# Antibody mutations against a putative DNA-binding protein

A proline set in a helix offers its rigid, nonpolar ring to an antibody Fv. It belongs to the target, a putative DNA-binding protein from Pseudomonadota.

Target sequence: MSTAFESIKRGLQEAIEHAEGHSPPGTRIHRPRPVDVKALRAKVGMTQEQFAARFGFSTATLRHWERGDRTPHGPALVLLNVIERNPTAVIEALSA

Starting Fv: VH: QVQLQESGPGLVKPSETLSLTCTVSGFPVSRLILHWVRQAPGKGLEWLGVIFDDGSTNYNTPFTSRLTISVDTSKNQFSLKLSSVTAADTAVYYCARNGGLGLDHWGQGTLVTVSS VL: EIVLTQSPDFQSVTPKEKVTITCRASQSVYNWLHWYQQKPDQSPKLLIKHASTLGSGIPSRFSGSGSGTDFTLTINSLEAEDAATYYCQQNYEELRTFGQGTKLEIK

Co-folded model of the target and the binder:
């Protein structure tokens, strides 16, 4: 398993702790930022169908996010932040 | 394997519109995100714009008033039109696809010279 | 606009030596930085994607490192065929930009 995978795992753990309101003393907190979903998809070079299939989103939901009808929240927003930070490791981890 | 090939006139007069075509082989254009990049002689690479799978476009700031990127799914082609050209638009023009965290396939490029 | 500044602009290099090229971004692009190789009279070729991942078919003597604003392309044991111009490129923002290029020539 690559060093990039360990970085993603750590990022997910930190984001979950933050979303649950737990910030242990001395812990660096990574707050989930709003994500421009279309811009992120464009950066990874995938069509809507490819992006949805690869990361476990429905195409309908992805289109809503890109139109602005809905805003990603909760676990979906966390995953989108992780993809934005290290897409190669996420893509690699999900193809196994 | 996806193949990209640019085509168009080699010479364009100042103030006219430069028109180029990127013909795609081996893959449907509906499943591609396509970029245009140019390179003036002896100079570096300059990103022009992108067309996405939903048909939307984004253009580099200096070109927003002059550049149109479009797709024709029936001909499996992308197009570039650049209006009001000057000698500064003389360059090799490339089409390139983003297929995995970067521009991983490029056409051979086509030189367009803007001259009287 | 995110400006990418490469260093050096030009380097004359000896085969089998280690070569390092840098790219500095005017603001953080995180890891959304790619490297391209362009040999004379050829189209650019994707070399390194997302700071450190080798492109398809790229020899292992090439590697990339860095994040944020400072990035490095390394050629470990240069070969004569590596004489080319190298460009970094960011796609963190919708406005994609390239570095000005670094030309490597063989001594």
């Amino acid at each position: 398993m690559s060093t990039a995978f360990e970085s993603i795992k750590r990022g997910l753990q930190e984001a979950i702790e933050h979303a649950e309101g737990h910030s242990p003393p001395g812990t660096r907190i990574h707050r989930p930022r709003p994500v421009d979903v279309k811009a992120l998809r464009a950066k990874v070079g995938m069509t809507q169908e490819q992006f949805a299939a690869r990361f476990g989103f429905s195409t309908a939901t992805l289109r809503h996010w890109e139109r602005g009808d809905r805003t990603p929240h909760g676990p979906a927003l966390v995953l989108l932040n992780v993809i934005e930070r290290n897409p190669t490791a996420v893509i690699e981890a999900l193809s196994a | 394997q996806v193949q990209l090939q640019e085509s168009g006139p080699g010479l364009v007069k100042p103030s006219e519109t430069l028109s180029l075509t990127c013909t795609v082989s081996g893959f449907p254009v509906s499943r591609l995100i396509l970029h245009w990049v140019r390179q003036a002689p002896g100079k570096g690479l300059e990103w022009l714009g992108v067309i996405f799978d939903d048909g939307s476009t984004n253009y580099n700031t200096p070109f927003t008033s002059r550049l149109t990127i479009s797709v024709d799914t029936s001909k499996n082609q992308f197009s570039l039109k650049l209006s009001s050209v000057t000698a500064a638009d003389t360059a090799v023009y490339y089409c390139a696809r983003n297929g995995g965290l970067g521009l991983d396939h490029w056409g051979q490029g086509t030189l367009v010279t803007v001259s009287s | 606009e995110i400006v990418l500044t490469q260093s050096p602009d030009f380097q004359s290099v000896t085969p089998k030596e280690k070569v390092t090229i840098t790219c500095r971004a005017s603001q953080s692009v995180y890891n959304w930085l790619h490297w391209y190789q362009q040999k004379p009279d050829q189209s650019p070729k994707l070399l390194i994607k997302h700071a450190s991942t080798l492109g398809s078919g790229i020899p292992s003597r090439f590697s990339g490192s860095g994040s944020g604003t400072d990035f490095t392309l390394t050629i470990n044991s240069l070969e004569a065929e590596d004489a080319a111009t190298y460009y970094c490129q960011q796609n963190y923002e919708e406005l994609r930009t390239f570095g000005q290029g670094t030309k490597l020539e063989i001594k």

All structures and outcomes here are computed, and none has been confirmed by experiment. HC and LC mark the antibody's heavy and light chain residues, and unmarked residues are the target's. Numbering runs sequentially along each chain.

## LC N91S

LC N91 hydrogen-bonds to the backbone of target K43. Can a shorter polar side chain stand in?

Serine is predicted to be tolerated but brings no gain, so it is not kept. It hardly reaches K43, and HC N98 loses its bond to the A42 backbone. New packing of HC I33 against G45, M46 and T47 may compensate.

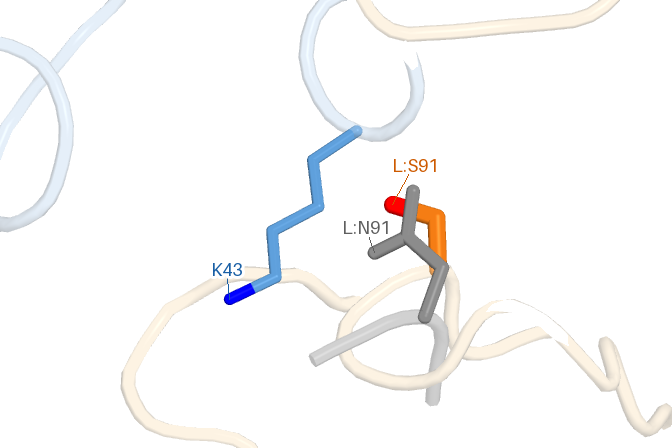
LC N91S beside target K43, with the old side chain gray, the new one orange and the target blue. The close-ups each come from a single predicted structure, whose polar contacts are dashed; the text counts only contacts that most of the models share.

## HC L101H + LC W32Y

HC L101 rests against V44, P87 and T88, while LC W32 covers L40, K43, V44, E84 and P87. What if both become more polar?

The design is far less likely to bind, by the model, which finds no reliable placement for it. Weaker hydrophobic packing is a plausible cause, though neither mutation can be singled out.

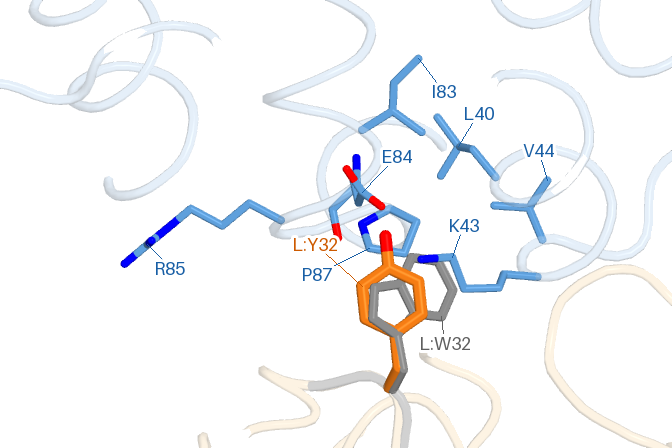
LC W32Y overlaid on the earlier pose, near target L40, K43, V44, E84 and P87.

## HC G100E

HC G100, in CDR-H3, only grazes V44. What does an acidic side chain do here?

It is predicted to be advantageous and enters the working design. The glutamate lies against M46 and forms a salt bridge with R54, contacts beyond glycine's reach that probably explain the gain.

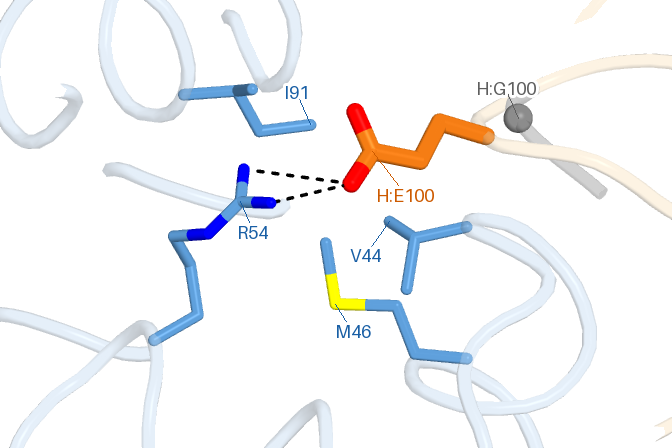
HC G100E with target V44, M46, R54 and I91.

## HC F52V + HC S56P

In CDR-H2, HC F52 touches A42 and HC S56 hydrogen-bonds to K38. How do valine and proline fare?

By the model, the pair makes binding less likely. Both new residues touch K38, but proline has no hydroxyl to keep the hydrogen bond. HC D53 also loses contact with T47 and Q48, suggesting a shifted loop.

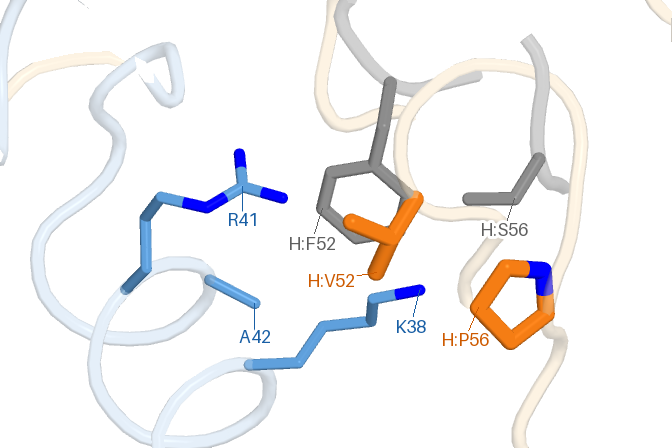
HC F52V + HC S56P with target K38, R41 and A42.

## HC E100K

HC E100 meets M46 and pairs with R54. Does the sign of its charge matter?

The reversal is predicted to be damaging, so glutamate stays. Lysine still touches M46 but brings positive charge close to R54, presumably turning attraction into repulsion.

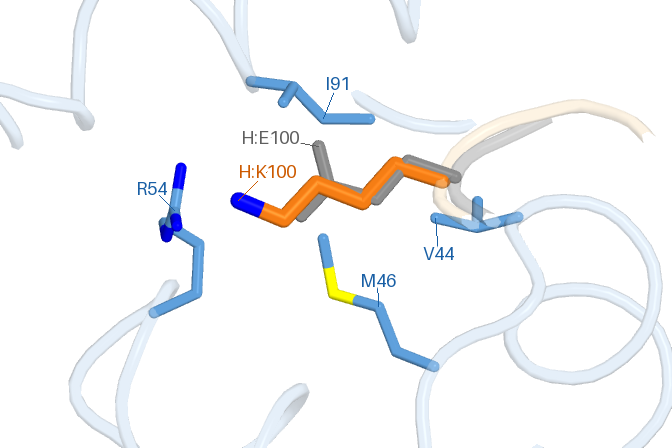
HC E100K with target V44, M46, R54 and I91.

## HC L101H + LC W32Y, with HC E100 present

HC L101 now also reaches I91 and shares a backbone hydrogen bond with V44, while LC W32 covers the same patch as before. How do histidine and tyrosine behave in this setting?

Again they are predicted to be severely damaging. No dependable pose emerges, so the added salt bridge apparently cannot make up for them.

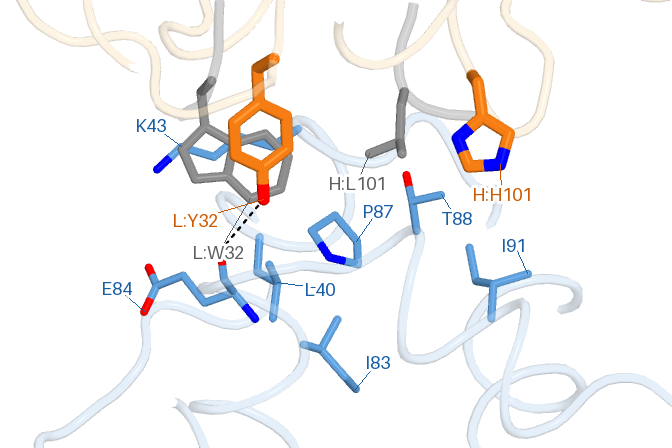
HC L101H + LC W32Y with target L40, K43, E84, P87, T88 and I91.

## LC N91S, with HC E100 present

LC N91 still bonds to the K43 backbone. What does serine do in the current working design?

This time the antibody is less likely to bind, by the model. The bond disappears as before, but no new packing appears elsewhere, which may explain why the same mutation now has a cost.

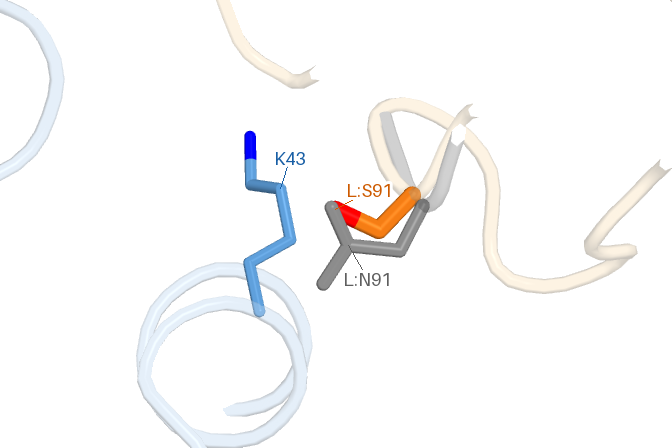
LC N91S next to target K43.

## HC I33A + HC L101F

HC I33 lies along G45, M46 and T47, and HC L101 sits among V44, P87, T88 and I91. What happens when one shrinks and the other grows?

The combination is predicted to be very damaging. Alanine scarcely reaches the target loop, and phenylalanine keeps P87 and I91 but loses T88 and V44, including the backbone bond. Lost loop packing, an ill-fitting ring or both could be responsible.

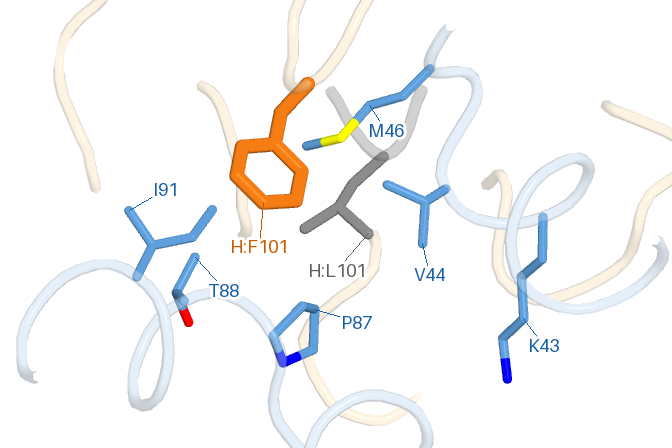
HC L101F with target V44, P87, T88 and I91.

## LC H50D

LC H50, in CDR-L2, leans on P87 and T88. Does aspartate suit this spot?

Binding becomes far less likely, by the model. Yet aspartate keeps both contacts and adds hydrogen bonds to the T88 side chain and backbone, so the local contacts do not explain the result. Partly burying a charge may be costly, and LC E94 also ends up near the like-charged D36.

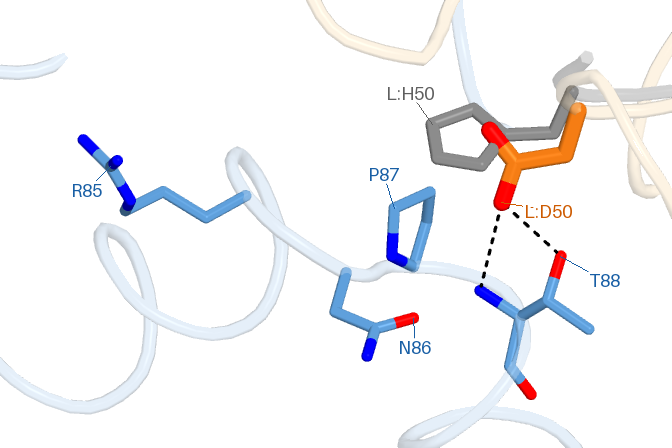
LC H50D with target R85, N86, P87 and T88.

## HC N98S

HC N98 sits against G45. Is its amide needed?

Serine is predicted to be tolerated, and the working design stays as it is. The smaller residue still touches G45, which seems sufficient even though HC I33 loses its own contact there.

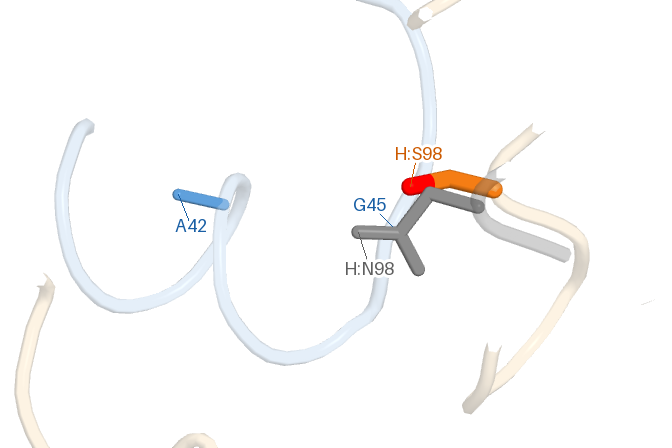
HC N98S with target A42 and G45.

## LC T53E

LC T53 touches T88. What comes of a longer, charged side chain?

The model rates this design less likely to bind. Glutamate retains the T88 contact, but LC H50 loses it, so the larger residue may disturb its neighbor.

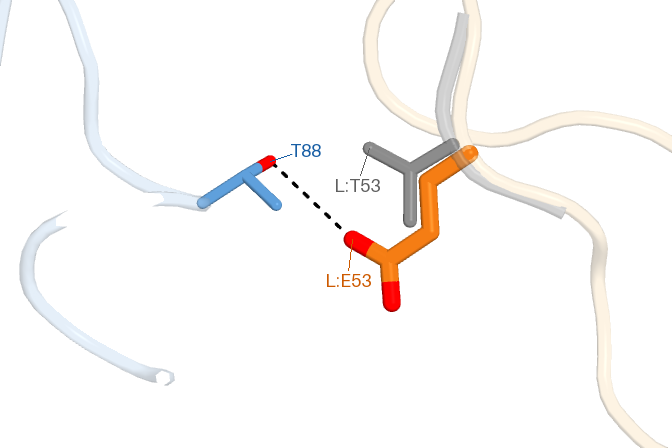
LC T53E beside target T88.

## HC L101D

HC L101 nestles among V44, P87, T88 and I91. Can aspartate, similarly branched but charged, take its place?

This mutation alone is predicted to be severely damaging, and the model cannot place the antibody with confidence. A carboxylate would probably have to shed water against this largely nonpolar patch with little in return.

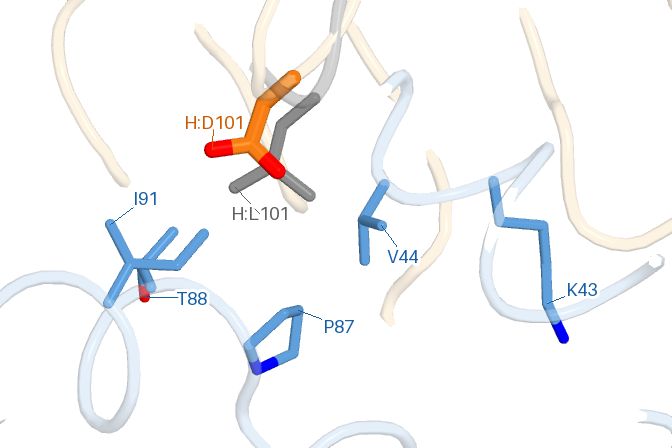
HC L101D overlaid on the earlier pose, near target V44, P87, T88 and I91.

## LC Y30E

LC Y30, in CDR-L1, has no lasting contact with the target. Does replacing it change anything?

With glutamate the design is more likely to bind, by the model, and the mutation is carried forward. It makes no stable contact either, while HC I33 loses G45 and LC W32 loses E84, so contacts leave the gain unexplained. Longer-range attraction to target R33 is one possibility.

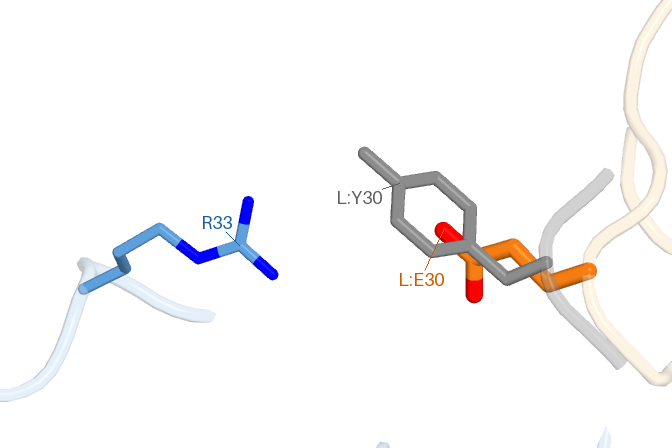
LC Y30E with target R33.

## HC F52L + LC A51G

HC F52 lies against K38 and A42, whereas LC A51 makes no consistent target contact. What follows from making both smaller?

Together the mutations are predicted to be advantageous, and both join the working design. Leucine keeps K38 and A42, and glycine stays clear of the target. HC I33 trades T47 for G45, LC W32 regains E84 and the LC Y92 backbone bonds to K43, although LC R96 loses a bond to A42. The interface may settle into a closer fit, but neither mutation can be credited alone.

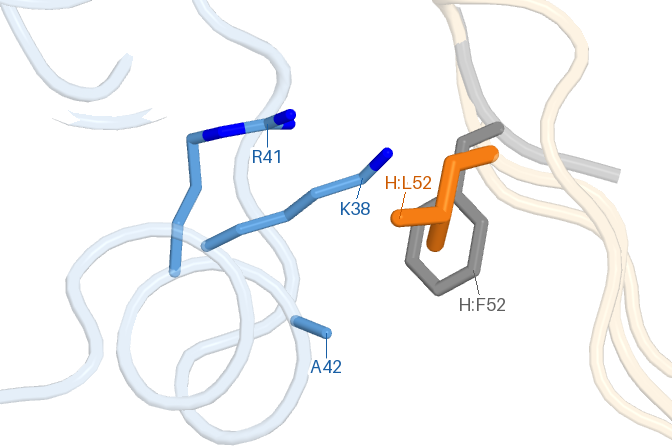
HC F52L with target K38, R41 and A42.

## HC D53T

HC D53 forms a salt bridge with R41, touches T47 and hydrogen-bonds to the Q48 backbone. Will a neutral polar residue serve?

By the model, threonine leaves the antibody far less likely to bind. It only brushes R41 and T47, and the Q48 bond is gone. The carboxylate appears to anchor CDR-H2 to both the arginine and the target backbone.

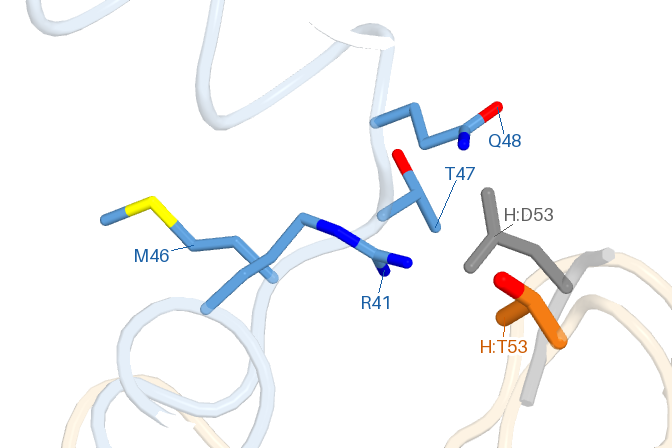
HC D53T with target R41, M46, T47 and Q48.

## HC L101I

HC L101 contacts V44, P87, T88 and I91 and bonds backbone to backbone with V44. Does it matter where the side chain branches?

Isoleucine is predicted to be tolerated, without displacing leucine from the working design. It preserves all these interactions, suggesting that size and aliphatic character matter more than exact shape.

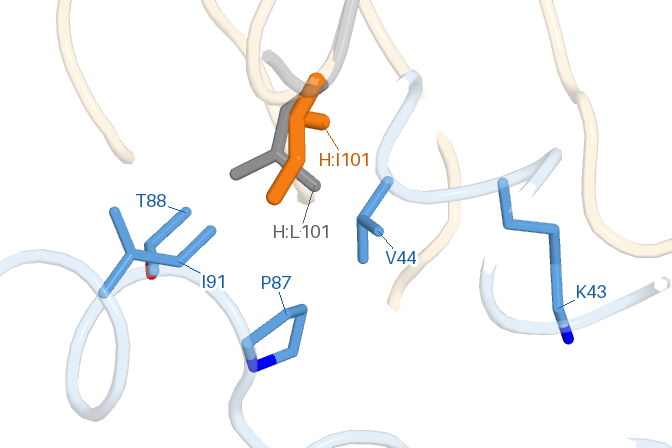
HC L101I with target V44, P87, T88 and I91.

## HC R31G

HC R31, in CDR-H1, skims T47, E49 and Q50. What if its side chain is removed?

The design is about as likely to bind as before, by the model, and is not adopted. Glycine's backbone hydrogen-bonds to Q50, and the arginine probably contributes little.

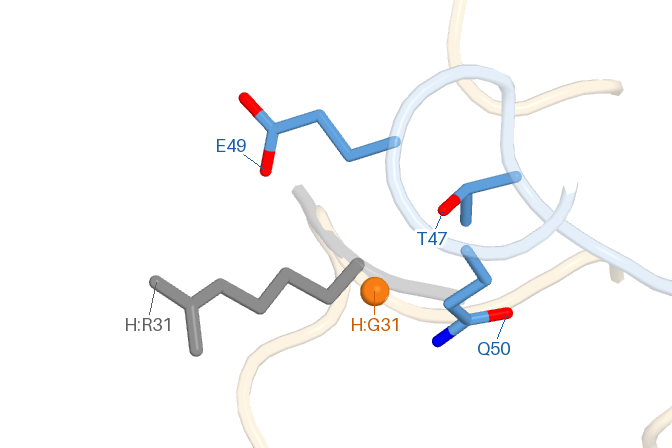
HC R31G with target T47, E49 and Q50.

## The final design and what the target favors

The best design carries HC F52L + HC G100E + LC Y30E + LC A51G and is, by the model, far more likely to bind than the starting Fv.

Final sequences: VH: QVQLQESGPGLVKPSETLSLTCTVSGFPVSRLILHWVRQAPGKGLEWLGVILDDGSTNYNTPFTSRLTISVDTSKNQFSLKLSSVTAADTAVYYCARNGELGLDHWGQGTLVTVSS VL: EIVLTQSPDFQSVTPKEKVTITCRASQSVENWLHWYQQKPDQSPKLLIKHGSTLGSGIPSRFSGSGSGTDFTLTINSLEAEDAATYYCQQNYEELRTFGQGTKLEIK

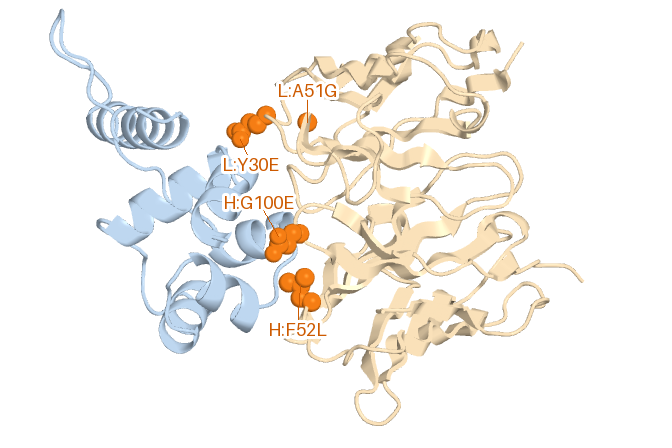
The final complex, with the target pale blue, the antibody pale orange and side chains that differ from the start as orange spheres.

The predictions favor a medium-sized aliphatic residue, leucine or isoleucine, at HC 101 against V44, P87 and I91. Around it they favor keeping LC H50 and LC T53 by T88, LC N91 on the K43 backbone, and LC W32 across the adjoining surface, although that tryptophan is never changed alone.

They also favor acidic residues facing target arginines: aspartate at HC 53 for R41 and glutamate at HC 100 for R54. Glutamate at LC 30 helps for less clear reasons, as does leucine at HC 52 paired with glycine at LC 51. HC 31 and HC 98 accept smaller residues.

By the model, the things to avoid are positive charge beside R54, loss of the R41 salt bridge, and acidic side chains against the P87 and T88 patch, even where they add hydrogen bonds.